# Swapping side chains on a thioesterase minibinder

The target is a thioesterase from Hyphomicrobiales. Its site combines helices bearing nonpolar and charged side chains, strands with accessible backbone, and neighboring loops.

Target sequence: MWIPVFGRGSREDKSRPVCAPAGARLRKRERFQPRQHGPGTVPENKNDTIRWDWPQPYIHEVEVQPQHIDDFQHTNNVVYLTWMAKTAWEHSKALGLDFEAYASVNRGMVVRRHELEYLGASHESDRIWVATWITGNDGKIRLRRRFQMVHAETGKTLLRGLTDFVCINIETGRPTRMPENYVATYALTVDEASRETF

The binder has 81 residues in three helices.

Starting sequence: MIKKIKTKEELEKEIELFADLIDSIAEDEFENFYLTLNAFYYLMRELDEQEADEEIKEFLKERYKEFMKFFREFLKEKKKQ

Structure prediction before any mutation:
């Protein structure tokens, strides 16, 4: 389904799927959830053997699709940016701030800045673990996440990333103060000693 | 990674690439909106950093305004549920 503002030139009805595409772009609901990674008690959990940059990441698994591949047969760099945003959103939902919560107060966290370090390529059908931590929260407007993407089969780090988010008024697009519950919900997921400031 | 954008046509291509990739990744309509909102902020920052022509920046801002009108209507329909 397309939003009319993108590159098309004409508006299309986006209110309904055409027919029943079986959960198009099917993603397993059994993707990693944050709680498991805290204790580290699962004996076969490959997550425990990965050299994560910080303890207790929130992890979202993705699979490289054919449409993600560029002319060099590698995953397009824009896909990594989109996976970072997707993983941040999945974690936000898991913490209890979903689309209904954002809409109810007309405030949301959006990207202000990215930094990416590309350490290895991925290819069609690769499974990638996209990890994130909240490493900065100024208690007012800004939130920082760090990311590490790991090839699920080899355990090698493919990418490290950073996203700085800003709270906006969704209707106007202007920066605005986080509600008190956002400040609490987006608490650091790393030790206080690891806190980053803006 | 994102190359310098000198024309509206080049910007349209980048918007289209983001749109295609977001459509392939988003699981529902609201997620599509959220990822799209993030893509607009990313592109706005890139154009500023590249010191793109004001005409190009204004074109992106007009597309953003159209997106926000559509998103606002979506939110209104959600509230009636």
């Amino acid at each position: 389904m397309w939003i009319p503002v993108f590159g098309r030139g004409s508006r299309e009805d986006k209110s309904r799927p055409v027919c029943a595409p079986a959960g198009a772009r099917l993603r397993k609901r059994e993707r990693f959830q944050p709680r498991q990674h805290g204790p580290g008690t699962v004996p076969e959990n490959k997550n425990d053997t990965i050299r994560w940059d910080w303890p207790q990441p929130y992890i979202h698994e993705v699979e490289v699709q054919p449409q993600h591949i560029d002319d060099f047969q590698h995953t397009n760099n824009v896909v990594y940016l989109t996976w970072m945003a997707k993983t941040a959103w999945e974690h936000s939902k898991a913490l209890g701030l979903d689309f209904e919560a954002y809409a109810s107060v007309n405030r949301g966290m959006v990207v202000r800045r990215h930094e990416l370090e590309y350490l290895g390529a991925s290819h069609e059908s690769d499974r990638i673990w996209v990890a994130t931590w909240i490493t900065g929260n100024d208690g007012k407007i800004r939130l920082r996440r760090r990311f590490q993407m790991v090839h699920a089969e080899t355990g090698k780090t493919l990418l490290r990333g950073l996203t700085d988010f800003v709270c906006i008024n969704i209707e106007t697009g202007r920066p605005t103060r986080m509600p008190e519950n956002y400040v609490a919900t987006y608490a650091l997921t790393v030790d206080e000693a690891s806190r980053e400031t803006f | 990674m994102i190359k310098k954008i000198k024309t509206k046509e080049e910007l349209e291509k980048e918007i289209e690439l983001f749109a295609d990739l977001i459509d392939s990744i988003a699981e529902d309509e609201f997620e599509n909106f959220y990822l799209t909102l993030n893509a607009f902020y990313y592109l706005m920052r890139e154009l500023d950093e590249q010191e793109a022509d004001e005409e190009i920046k204004e074109f992106l801002k007009e597309r953003y305004k159209e997106f926000m009108k559509f998103f606002r209507e979506f939110l209104k329909e959600k509230k009636k549920q």

All structures and binding outcomes here are computed, and none is measured. Each design is made from, and compared with, the best so far, called the incumbent.

## The outer helices and the rim of the site

Q: The binder's Arg72 rests against target Glu171 and hydrogen bonds to its backbone. What does R72K do?

A: The swap is predicted to destabilize the complex. Lys72 still touches Glu171 but loses the hydrogen bond. Charge is conserved, so arginine's reach and bonding geometry probably matter.

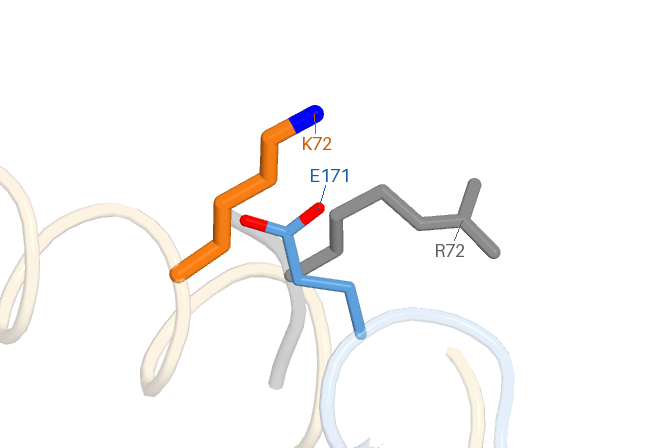
R72K beside target Glu171, with the old side chain gray, the new one orange and target residues blue. Dashes in these pictures mark polar contacts in a single prediction; the text counts only contacts that most of the models share.

Q: Binder Ile15 lies against target Phe6, and binder Lys78 against target Phe99. How do I15H and K78S fare together?

A: The pair is predicted to destabilize the complex strongly. His15 only grazes Phe6, Ser78 has no lasting contact, and the binder shifts. Lost nonpolar packing is a plausible cause, though neither swap can be blamed alone.

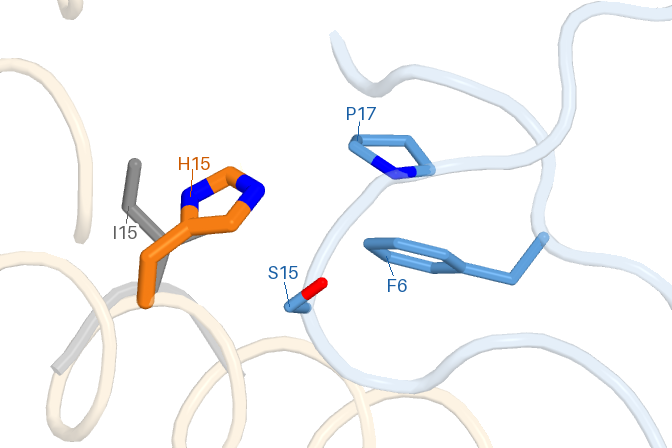
I15H near target Phe6, Ser15 and Pro17, with the old binder laid onto the new pose.

Q: Binder Asp28, in a loop, has no steady partner, while binder Phe70 touches target Pro4. What about D28N with F70E?

A: Together they are predicted to stabilize the complex, and both enter the incumbent. Neither new residue holds a target contact, but the pose shifts, bringing binder Phe30 against target Tyr102 and binder Arg45 against target Arg113. The benefit may be indirect and cannot be assigned to either swap.

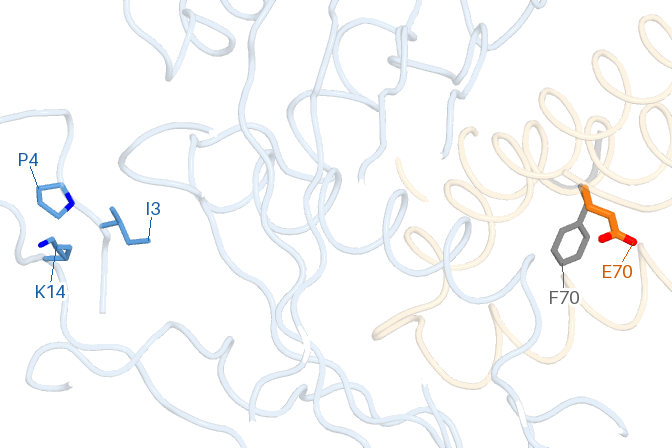
F70E with target Ile3, Pro4 and Lys14.

Q: Binder Lys79 just brushes target Ala103. Does K79R change anything?

A: Predicted stability is about the same, so the incumbent stays. Arg79 skims target Ala103 and Asn106, probably too lightly to matter.

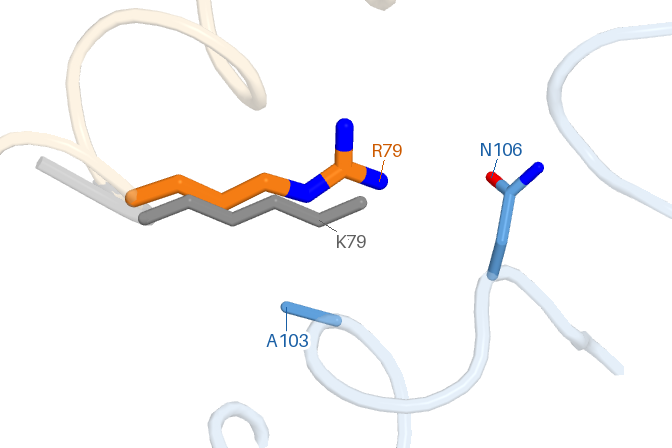
K79R with target Ala103 and Asn106.

Q: Binder Arg72 still meets target Glu171 through packing and a backbone hydrogen bond. What happens with R72H?

A: Histidine is predicted to destabilize the complex. Like lysine, it keeps the packing and drops the hydrogen bond, which strengthens the inference that this bond is useful.

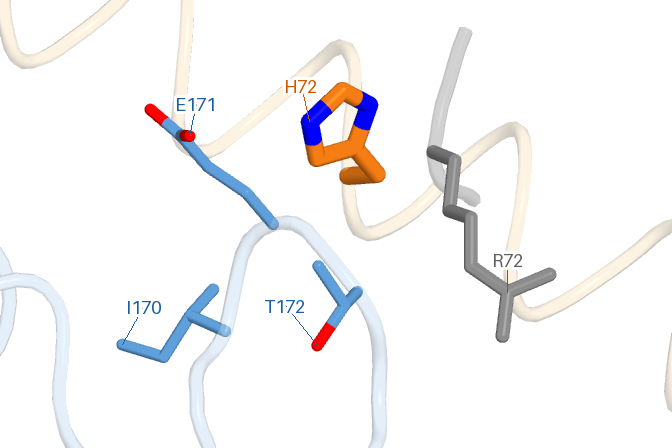
R72H with target Ile170, Glu171 and Thr172.

Q: Binder Leu17 leans on target Val78. How does L17M compare?

A: The swap leaves predicted stability roughly unchanged and is not kept. Met17 covers the same valine, suggesting that either nonpolar side chain serves.

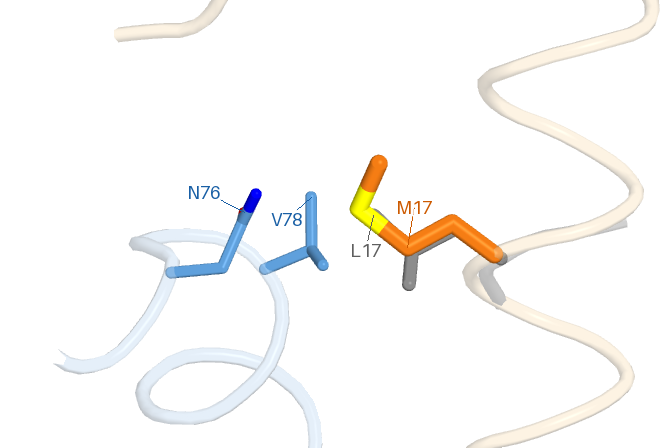
L17M with target Asn76 and Val78.

Q: Binder Leu75 contacts target Phe99 and Ile170. What is the effect of L75Y?

A: This design is predicted to destabilize the complex. Tyr75 leaves both partners to touch target Ala103 and hydrogen bond to its backbone, and binder Phe74 also loses Phe99. The new bond apparently cannot repay the lost hydrophobic packing.

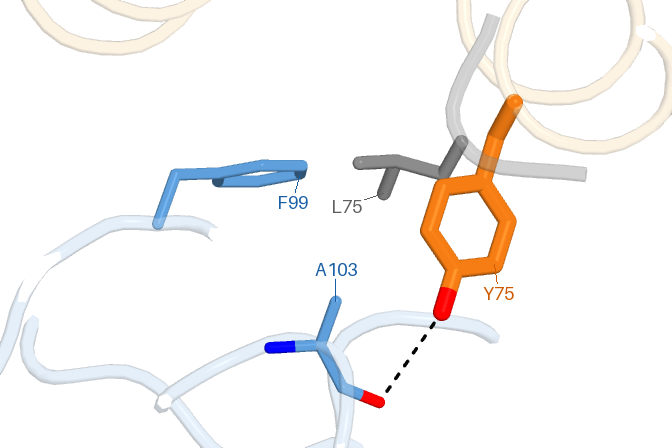
L75Y near target Phe99 and Ala103, with the old binder laid onto the new pose.

## The target's Lys86 helix and the neighboring strand

Q: Binder Glu27 forms salt bridges with target Lys86 and Lys93, while sitting near the like-charged target Glu90. What does E27I do?

A: It is predicted to destabilize the complex sharply. Ile27 makes only glancing contact with Lys86. Losing the attraction to the lysines likely outweighs any relief from repulsion by Glu90.

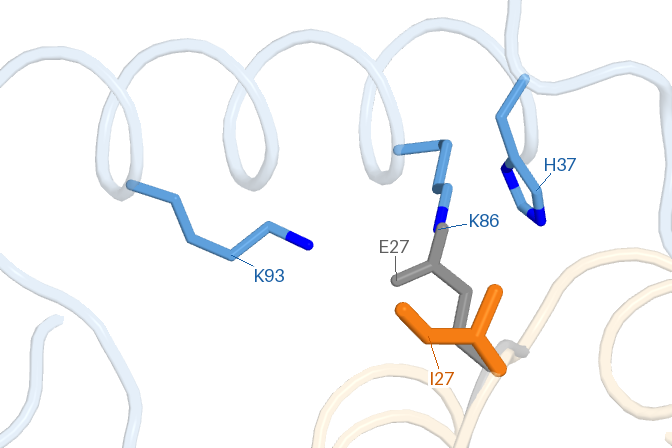
E27I near target His37, Lys86 and Lys93, with the old binder laid onto the new pose.

Q: Binder Ala26 has no steady contact. Binder Glu31 lies against target Lys86 and Trp89, with a salt bridge to the first and a hydrogen bond to the second. What follows from A26G plus E31A?

A: A large destabilization is predicted. Gly26 grazes target Arg11, Ala31 touches target Phe99 in place of the old partners, and binder Glu27 loses its own bridge to Lys86. Broken charge pairing is a likely cause, but glycine may also loosen the loop.

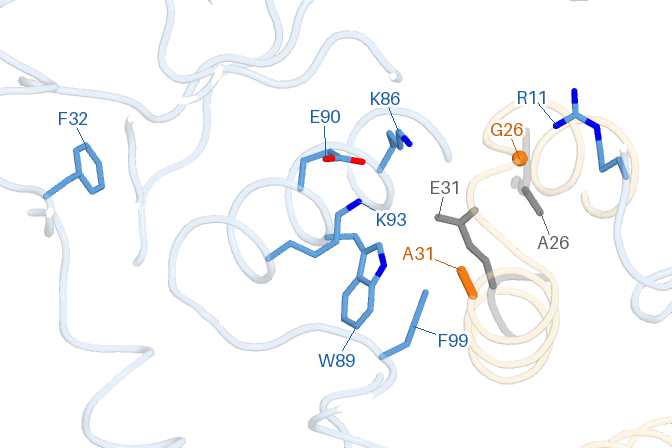
E31A and A26G with target residues including Arg11, Lys86, Trp89 and Phe99.

Q: In the incumbent, binder Asn38 sits against target Val111. How does N38Q fare?

A: Glutamine is predicted to stabilize the complex and is carried forward. Gln38 contacts target Ala85 and Val111 and hydrogen bonds to the backbone of target Met109 and Val111. Its extra methylene probably places the amide, both a donor and an acceptor, within better reach of the strand.

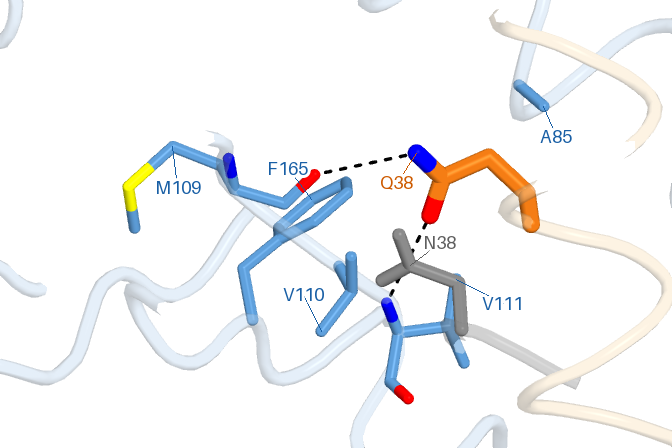
N38Q with target Ala85, Met109, Val110, Val111 and Phe165.

Q: Binder Glu31 now bridges to target Lys86 and Lys93 and rests on target Trp89. What about E31Q?

A: The swap is predicted to destabilize the complex severely. The binder cannot be placed reliably, so its new contacts are unknown. Glutamine keeps glutamate's size without its charge, suggesting, in line with the alanine design, that the charge matters.

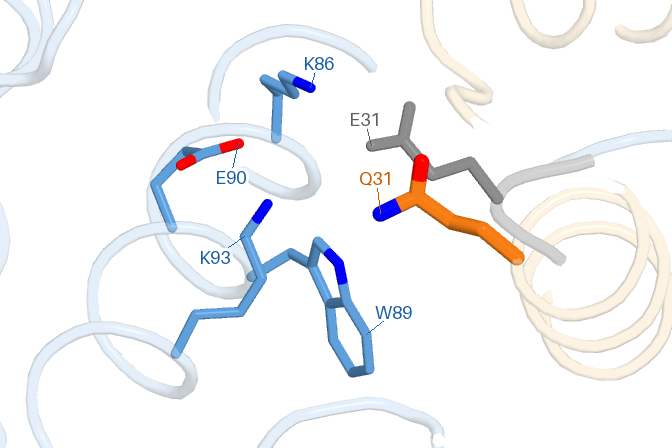
E31Q with target Lys86, Trp89, Glu90 and Lys93.

Q: Binder Leu35 nestles against target Ala85 and Lys86. What happens with L35V?

A: Valine is predicted to destabilize the complex greatly. It holds no lasting target contact, and as the pose shifts, binder Leu17 and Ser24 lose contacts too. The shorter side chain probably cannot span the gap to the target helix.

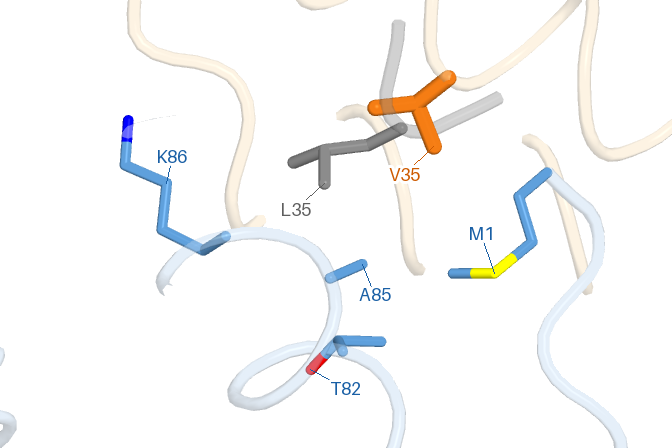
L35V with target Met1, Thr82, Ala85 and Lys86.

## The nonpolar flanks

Q: Binder Phe59 has only a faint contact with target Met1. What does F59V do?

A: The complex is predicted to be about as stable as before, and the incumbent stands. Val59 has no steady target partner, so this position seems to add little to the interface.

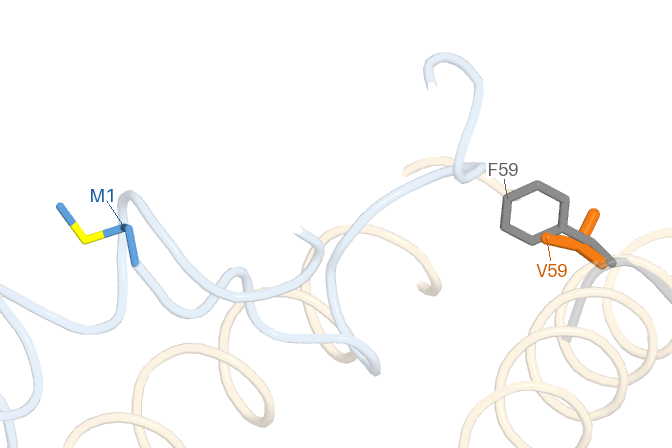
F59V with target Met1.

Q: Binder Glu16 makes no regular contact, and binder Phe71 presses on target Ile170. How do E16L and F71Y fare together?

A: They are predicted to destabilize the complex substantially. Leu16 brushes the target's Arg16, while Tyr71 keeps Ile170 and adds target Phe99. Elsewhere, binder Ser24 loses target Gln67 and His68, and binder Ile25 loses target Trp83. That shift along the binder's first helix may be the cost, but the swaps' effects cannot be separated.

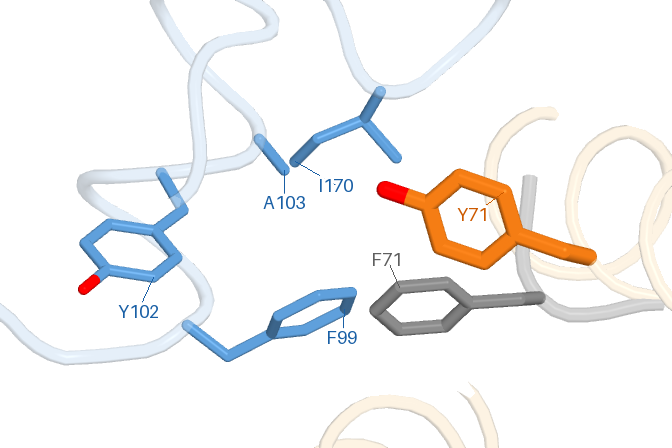
F71Y with target Phe99, Tyr102, Ala103 and Ile170.

Q: Binder Ile15 now only skims target Ile3. What is the effect of I15L?

A: Little change in stability is predicted, so isoleucine stays. Leu15 settles against target Phe6 while binder Ile25 loses target Trp83, and the two effects may cancel.

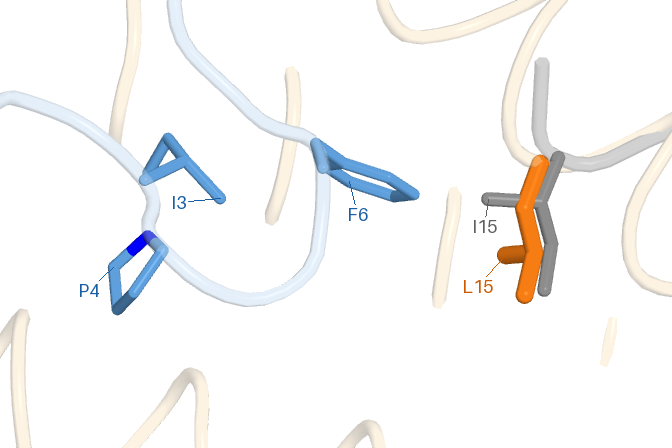
I15L with target Ile3, Pro4 and Phe6.

Q: Binder Leu21 contacts target His68, Val78 and Val79. How does L21V compare?

A: This swap is predicted to stabilize the complex and joins the incumbent. Val21 keeps both target valines and trades His68 for target Thr82. The compact side chain may fit this patch more comfortably, though the contacts alone do not settle why.

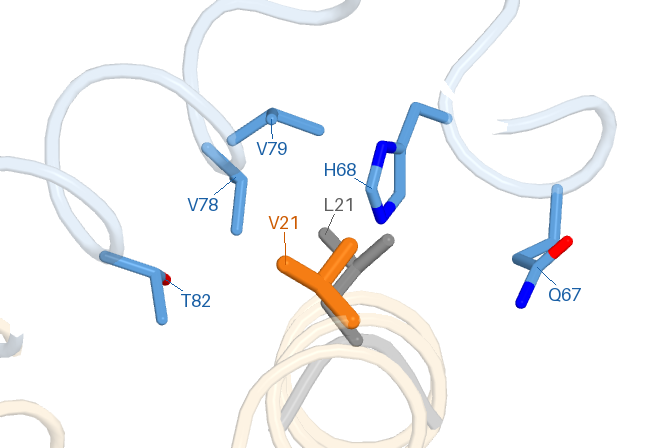
L21V with target Gln67, His68, Val78, Val79 and Thr82.

## The whole interface

The best design carries L21V, D28N, N38Q and F70E. It is predicted to form a far more stable complex than the starting binder, with a confidently modelled interface.

Final sequence: MIKKIKTKEELEKEIELFADVIDSIAENEFENFYLTLQAFYYLMRELDEQEADEEIKEFLKERYKEFMKEFREFLKEKKKQ

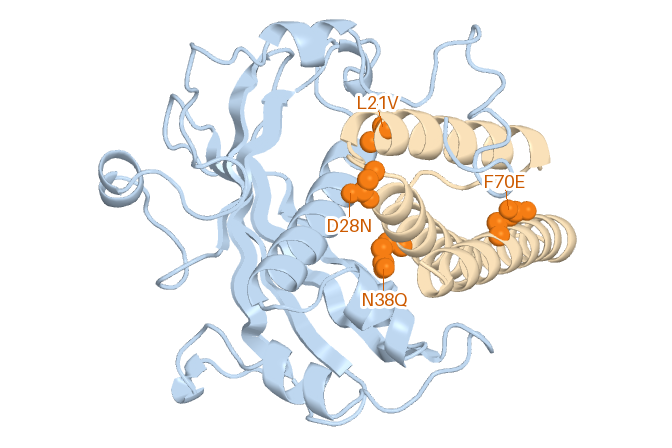
The final complex, with the target pale blue, the binder pale orange and side chains that differ from the start as orange spheres.

At the center of the site, the predictions favor glutamates at binder positions 27 and 31, facing the target's Lys86 and Lys93 patch. They also favor leucine at 35 to reach target Ala85 and Lys86, and glutamine at 38 to bond with the backbone of target Met109 and Val111.

On one flank, they favor a compact valine at binder position 21 against target Val78, Val79 and Thr82, with leucine or methionine at 17. On the other, they favor leucine at 75 against target Phe99 and Ile170, and arginine at 72 to reach the backbone around target Glu171. Binder Asn28 and Glu70 are supported only as a pair, while positions 59 and 79 tolerate the swaps tried.

The predictions argue against removing either central charge, shortening binder Leu35, putting tyrosine at 75, or replacing binder Arg72 with a side chain that loses its hydrogen bond to the target backbone.